# Side-chain substitutions in a minibinder against an archaeal AsnC/Lrp domain

An exposed strand edge beside a helix poses a mixed chemical problem: a partner must satisfy backbone hydrogen-bonding groups while fitting against both nonpolar and polar side chains. The site studied here was of this kind and belonged to an archaeal transcription regulator, an AsnC/Lrp ligand binding domain-containing protein. All structures and effects described were computed, and none was measured.

Target sequence: MVRGHILITTAPGEMRDIRERIESLSNIKSVEMVTGPYDLIAQAEAEDLSTLTSTVLDNIRHITGVLDTTTCVVIE

Starting minibinder, 77 residues: SSYLVEIEPKSEEAEREMAEKVAKVFGISEEMVEALLNANGGPPVSLVVEGEDAEESARRKAEELKDDFNVTITKLN

Modelled complex:
């Protein structure tokens, strides 16, 4: 199991819609709206890093209004 | 507590050695660091350190890397 955070920036005014769409994806445990240099933090758990990155590349980055993503692995 | 650690190479030489050096300091595989680099389109390598002593752990790891890398630590939540 790999835990990750996906840091997401969105087009203005689209944050809530994008949050809801990301929350519905497999391997996404939660999505929080935040202040600062990014708009959303998605918390993910996957079998391995490949599955985690596929969620980002195949799903999240294709959502209209998602401008950028950064995938982070959690170190305990 | 959770801390975002962003690791940016200072030189092309550091970038070529990044997978090995970051993996060693963080106790993860070189393959995982390479996969993160590919997923994010290159540096920086971004990791989240969690736990009771997460800030101290993140700062110690940053010190181990400071010769070759610029390391930024940001508190999450």
């Amino acid at each position: 199991m790999v835990r990750g955070h996906i840091l997401i920036t969105t087009a203005p005014g689209e944050m809530r819609d994008i949050r809801e769409r990301i929350e519905s994806l497999s391997n996404i445990k939660s999505v929080e709206m935040v202040t600062g240099p990014y708009d959303l933090i998605a918390q993910a758990e996957a079998e391995d890093l490949s599955t985690l990155t596929s969620t980002v590349l195949d799903n999240i980055r294709h959502i209209t209004g998602v401008l950028d993503t950064t995938t982070c692995v959690v170190i305990e | 507590s959770s801390y975002l650690v962003e690791i940016e190479p200072k030189s092309e030489e550091a970038e070529r050695e990044m997978a090995e050096k970051v993996a060693k300091v963080f106790g993860i595989s070189e393959e995982m660091v390479e996969a993160l680099l590919n997923a994010n389109g290159g540096p920086p390598v971004s990791l989240v350190v969690e736990g009771e002593d997460a800030e101290e752990s993140a700062r110690r790891k940053a010190e181990e890397l400071k010769d070759d890398f610029n390391v930024t630590i940001t508190k999450l939540n």

In the starting model, the binder's second strand paired with the backbone of target V73 and I75, while its second helix lay against target L49, T53 and T71. A script chose substitutions, and each variant was built from and compared with the best design so far, called the template. Below, residues belong to the binder unless identified as the target's.

## L36W

L36, in the second helix, rested against target L49, T71 and V73. With tryptophan in its place, computed binding went down. The new residue kept target L49 and hydrogen-bonded to the backbone of target T71, but it lost target V73, and N40 lost its own bond to that backbone. The bulky ring probably gained its hydrogen bond at a neighbour's expense.

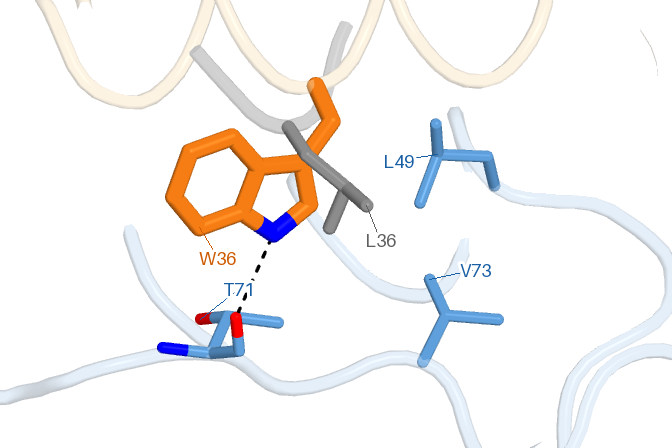
L36W, with the old side chain in gray, the new in orange, and target L49, T71 and V73 in blue. The close-ups each come from a single predicted structure, whose polar contacts are dashed; the text counts only contacts that most of the models share.

## M32A

M32, a helical turn earlier, reached target L49 and V73. Shortening it to alanine gave a variant that scored below the template. A32 only grazed target L49, and L47 lost contact with target I75. The methyl group was presumably too short to cover this nonpolar patch.

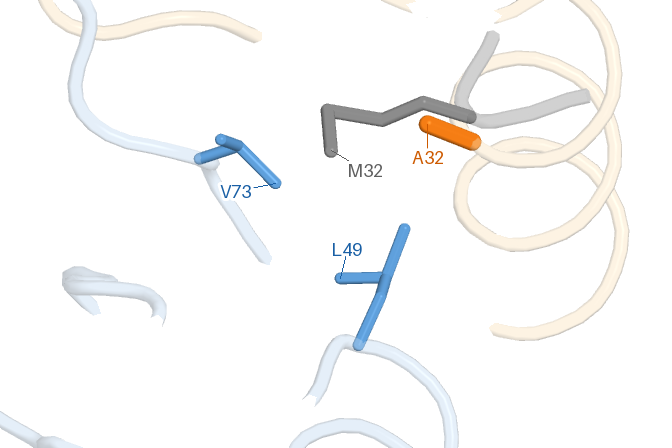
M32A beside target L49 and V73.

## L4M and L47M

Two strand leucines became methionine: L4, which touched target L7, and L47, which touched target I75. The pair was predicted to be severely damaging. M4 reached further, adding target Y38 and C72, and M47 retained target I75, although N40 no longer nestled against target T71. Broader contact thus brought no benefit, and the cost could not be assigned to either substitution.

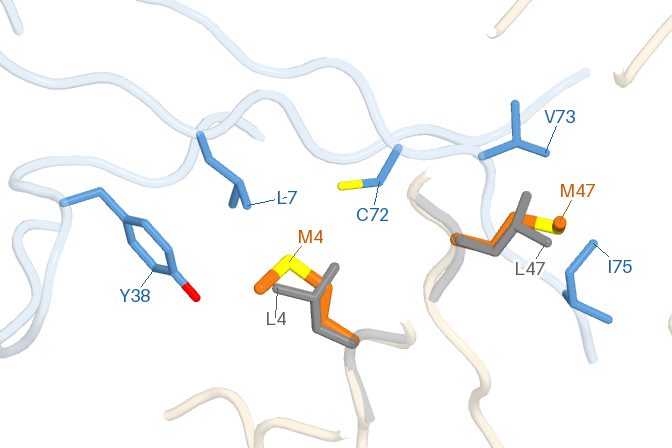
L4M and L47M with target L7, Y38, C72, V73 and I75.

## L4I

In the first strand, L4 and its contact with target L7 were next probed by a lone change to isoleucine. Computed binding fell steeply. I4 still met target L7, but the second helix lost the contacts of L36 with target L49 and N40 with target T71. Branching nearer the backbone may have shifted the fit, though the contacts hardly explained so large an effect.

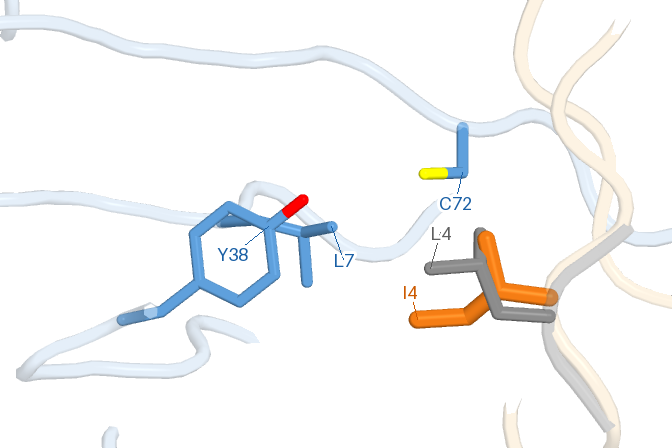
L4I near target L7, Y38 and C72.

## N40F and E50N

N40 lay against target T70 and T71, hydrogen-bonding to the latter's backbone. E50 formed a salt bridge with target R3, touched target V74 and paired with the backbone of target I75. Replacing them with phenylalanine and asparagine, respectively, put the variant far below the template. The binder could not be placed reliably, leaving no contacts to interpret. Loss of the amide, the charge or both may have mattered.

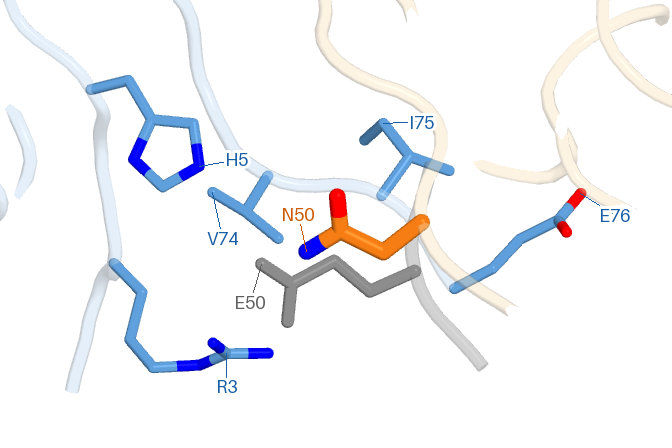
E50N with target R3, H5, V74, I75 and E76.

## A35M and N40Y

Methionine replaced A35, next to target L49, and tyrosine replaced N40, next to target T70 and T71. This variant was expected to be a much weaker binder. M35 added target S50, while Y40 added target T69 and hydrogen-bonded to target T71. However, A39 parted from target T53 and S46 from target C72, suggesting that the combined bulk propped the surfaces apart.

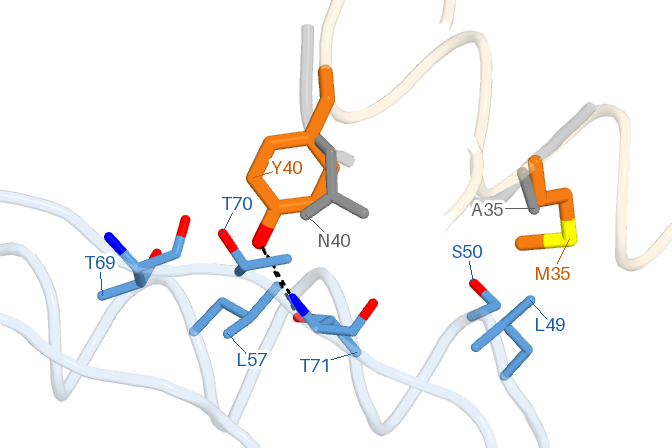
A35M and N40Y among target L49, S50, L57, T69, T70 and T71.

## M32V and E50H

M32, which spanned target L49 and V73, became valine, and E50, the partner of target R3, became histidine. Computed binding declined. V32 reached only target L49, which L36 no longer touched, and H50 kept just its backbone pairing with target I75. Reduced reach at position 32 would agree with M32A, but the two changes were not separated.

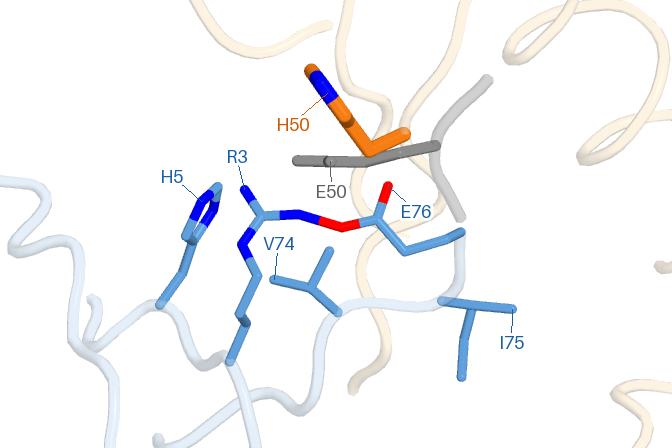
E50H alongside target R3, H5, V74, I75 and E76.

## L4P

Proline was substituted for L4, the neighbour of target L7. The variant scored far below the template. P4 made no lasting contact with the target. Because proline lacks a backbone amide hydrogen and suits strands poorly, it may also have distorted the binder's own sheet.

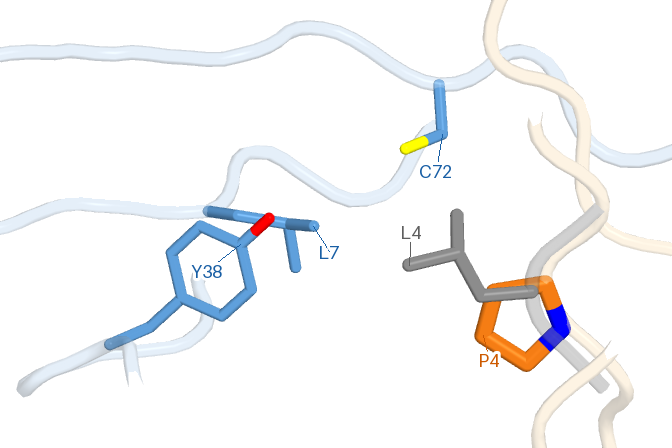
L4P with target L7, Y38 and C72.

## A39R

A39, which faced target T53 from the second helix, was changed to arginine. The substitution was predicted to be highly damaging. R39 lay along target T53 and L57 and hydrogen-bonded to the former's backbone, while N40 lost its close fit with target T71. A long, charged side chain was probably hard to accommodate on this partly nonpolar surface.

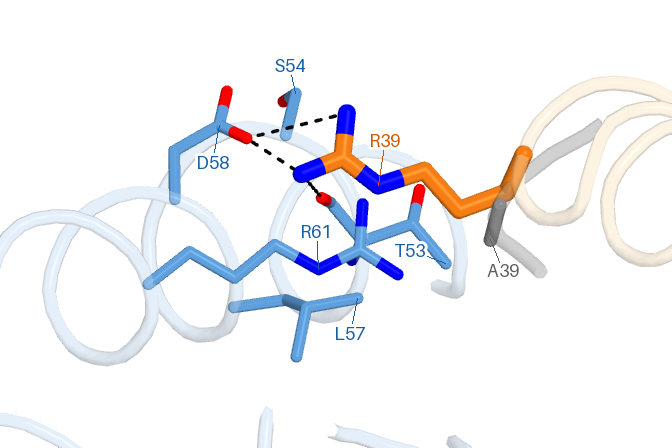
A39R beside target T53, S54, L57, D58 and R61.

## V48L

V48, in the second strand, contacted target H5, C72 and V74, and its backbone paired with target V73 and I75. On its replacement by leucine, computed binding dropped sharply. The pairing survived, but L48 lost target C72, and N40 again sat less closely on target T71. The space appeared to suit compact valine, which also favors strand geometry.

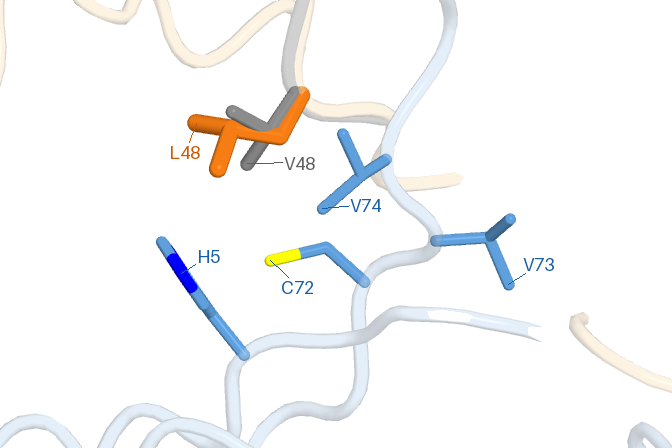
V48L against target H5, C72, V73 and V74.

## N40K and L76A

Lysine replaced N40, the hydrogen-bond partner of target T71, and alanine replaced L76, a third-strand residue that brushed target H5 and I41. A far weaker binder was predicted. K40 merely skimmed target T70, A76 had no persistent contact, and L4 lost target L7. The missing hydrogen bond was a plausible cause, although trimming L76 could also have unsettled the binder's sheet.

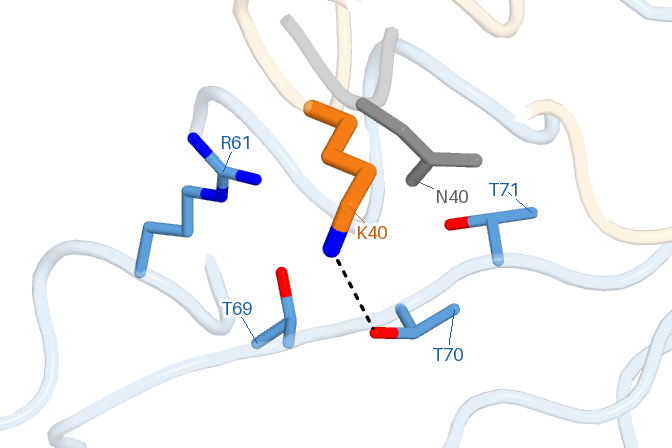
N40K near target R61, T69, T70 and T71.

## A35E

With the starting design still the template, A35, beside target L49, was changed to glutamate. The variant scored above the template and replaced it. E35 kept the same neighbour, and L47 loosened from target I75, so the contacts did not explain the gain. Glutamate may simply have suited a partly exposed helical position.

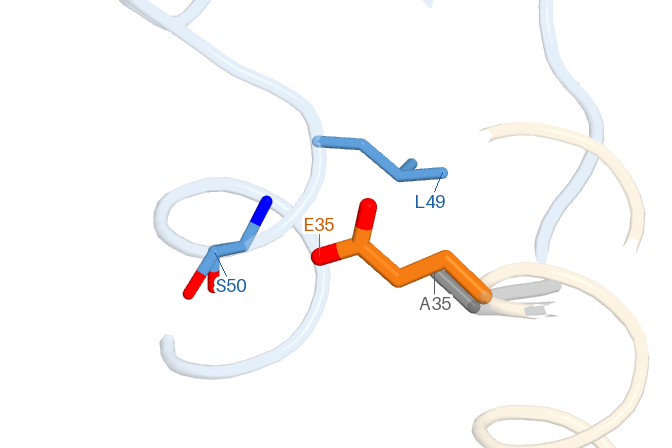
A35E next to target L49 and S50.

## E50K

On the template now carrying E35, lysine reversed the charge of E50, which had formed a salt bridge with target R3. Computed binding was essentially unchanged, and the substitution was not retained. K50 placed like charges close together, yet preserved the contact with target V74 and the backbone pairing with target I75. The salt bridge therefore seemed to contribute little overall.

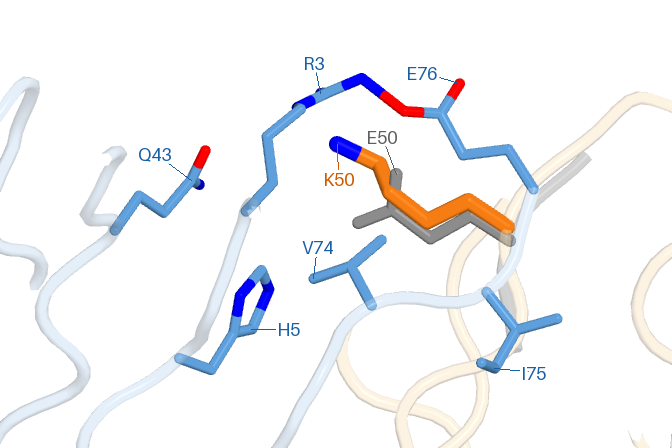
E50K with target R3, H5, Q43, V74, I75 and E76.

## N38R and L47I

N38, a second-helix residue without a stable target contact, became arginine. L47, by now only lightly touching target C72, V73 and I75, became isoleucine. The pair was predicted to be advantageous, and both were carried forward. I47 settled onto target V73 and I75, whereas R38 only brushed target T53 and L57. Elsewhere, F26 met target I75, M32 met target L49, and E35 hydrogen-bonded to target T53, although E6 lost a hydrogen bond to target Y38. A snugger strand contact was a plausible explanation, but neither substitution was tested alone.

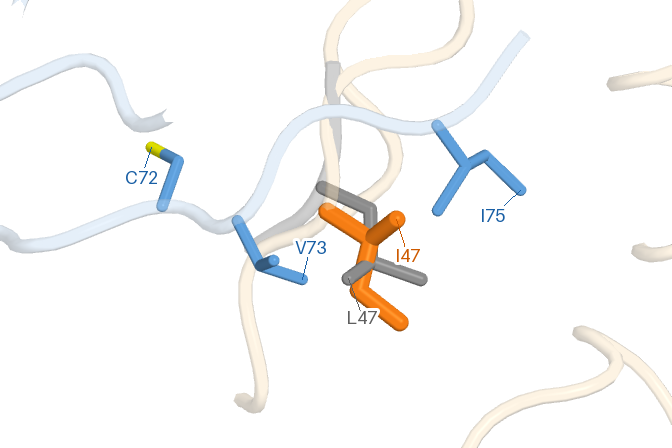
L47I against target C72, V73 and I75.

## A39V

In the template bearing E35, R38 and I47, valine replaced A39, whose methyl group touched target T53. Computed binding went up, and this variant became the template. V39 kept that contact and added target V56, L57 and T71, with no losses elsewhere. Its small nonpolar branch apparently filled a recess between the target's helix and strand that arginine had not suited.

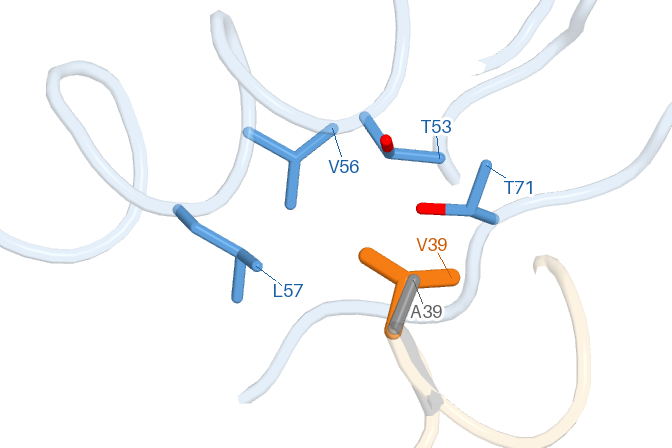
A39V among target T53, V56, L57 and T71.

## V48R

V48, still seated against target H5, C72 and V74, was exchanged for arginine. The result scored far below the template. R48 hydrogen-bonded to target H5 and kept the backbone pairing, but lost target C72, while L4 moved from target L7 to target C72. As with leucine, a longer side chain seemed unable to reproduce valine's fit.

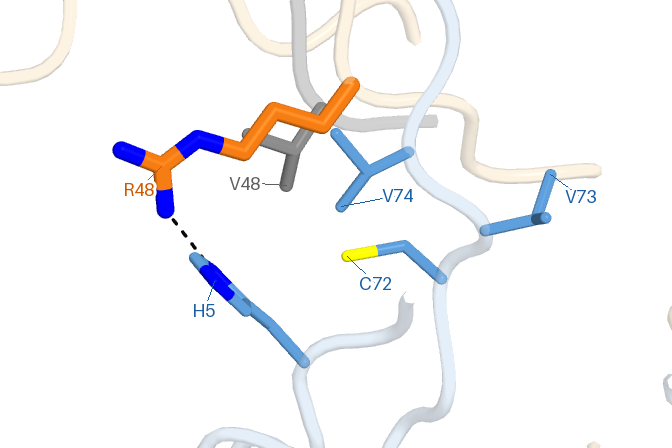
V48R with target H5, C72, V73 and V74.

## L36M

Methionine took the place of L36, which bridged target L49, T71 and V73. The variant was expected to be a weaker binder. M36 contacted target C72 and V73 but gave up target L49 and T71, while M32 gained target V73. Taken with L36W, this suggested that leucine's shape was better able to engage the target's helix and strand together.

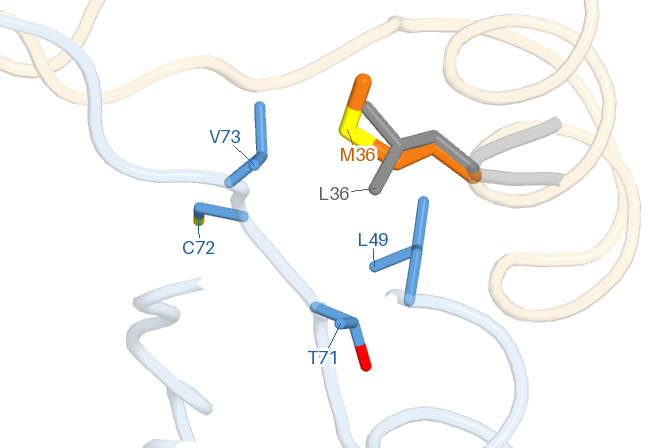
L36M beside target L49, T71, C72 and V73.

## V39N

V39, surrounded by target T53, V56, L57 and T71, was changed to asparagine. This was predicted to be damaging. N39 stayed against target T53 and hydrogen-bonded to target T71 and, through its backbone, to target R61, but lost target V56 and L57. The polar bonds probably did not repay the lost nonpolar burial.

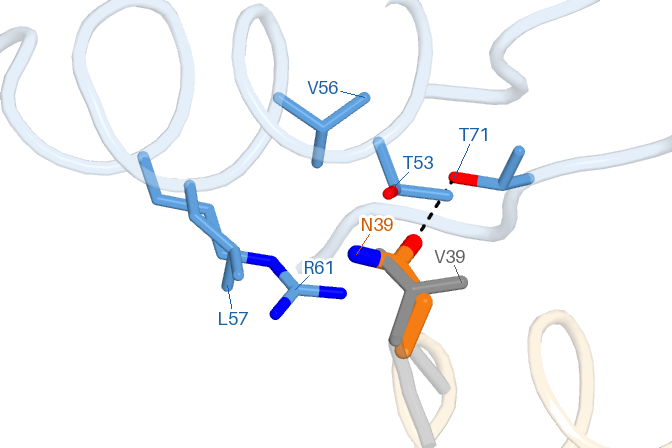
V39N with target T53, V56, L57, R61 and T71.

## F26Y and N40Q

F26, which reached target I75 from the first helix, became tyrosine, and N40, against target T70 and T71, became glutamine. The pair was predicted to be tolerated, scoring about level with the template, and was not adopted. Y26 only grazed target I75, and V49 lost contact with it. Q40 still touched target T70 and hydrogen-bonded to the backbone of target T69 and T71. The longer amide may have preserved asparagine's role, although opposing effects of the two changes could have cancelled.

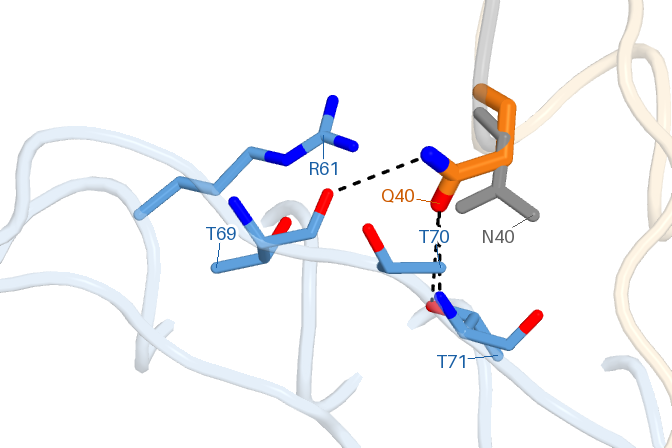
N40Q near target R61, T69, T70 and T71.

## The design carrying A35E, N38R, A39V and L47I

The best design overall was the variant produced by A39V, which also inherited A35E, N38R and L47I. It scored far above the starting design, and its interface was predicted with confidence.

Final sequence: SSYLVEIEPKSEEAEREMAEKVAKVFGISEEMVEELLRVNGGPPVSIVVEGEDAEESARRKAEELKDDFNVTITKLN

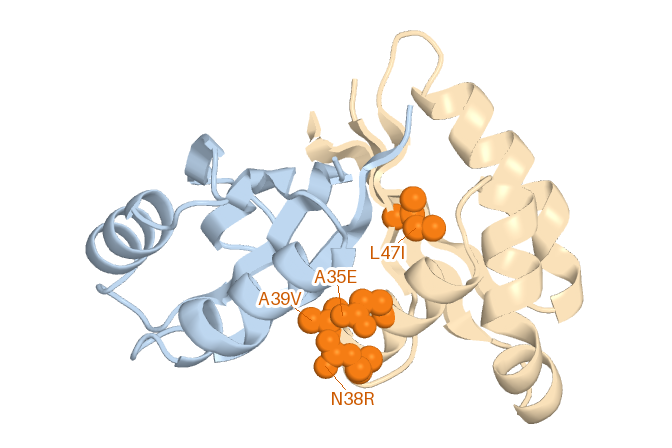
The final complex, with the target in pale blue, the binder in pale orange, and the side chains changed by A35E, N38R, A39V and L47I as orange spheres.

The predictions favored a binder that paired with the target's strand edge through the backbones of residues 48 and 50 and flanked this pairing with closely fitted nonpolar side chains. Valine was strongly preferred at 48, against target H5, C72 and V74, as was leucine at 4, against target L7. Isoleucine at 47, covering target V73 and I75, was favored in company with R38. The sign of the charge at 50 mattered little.

Along the second helix, the predictions favored methionine's reach at 32, glutamate at 35, leucine at 36 and a small branched hydrophobe, valine, at 39. Position 40 appeared best served by an amide able to hydrogen-bond to the backbone of target T71, although it was only ever varied alongside another position. The changes to avoid, by these predictions, were longer side chains at 48, polar or charged ones at 39, truncation at 32, the tested replacements for leucine at 4 and 36, and probably aromatic residues or lysine at 40. New hydrogen bonds repeatedly failed to raise computed binding when they came at the cost of an existing close fit.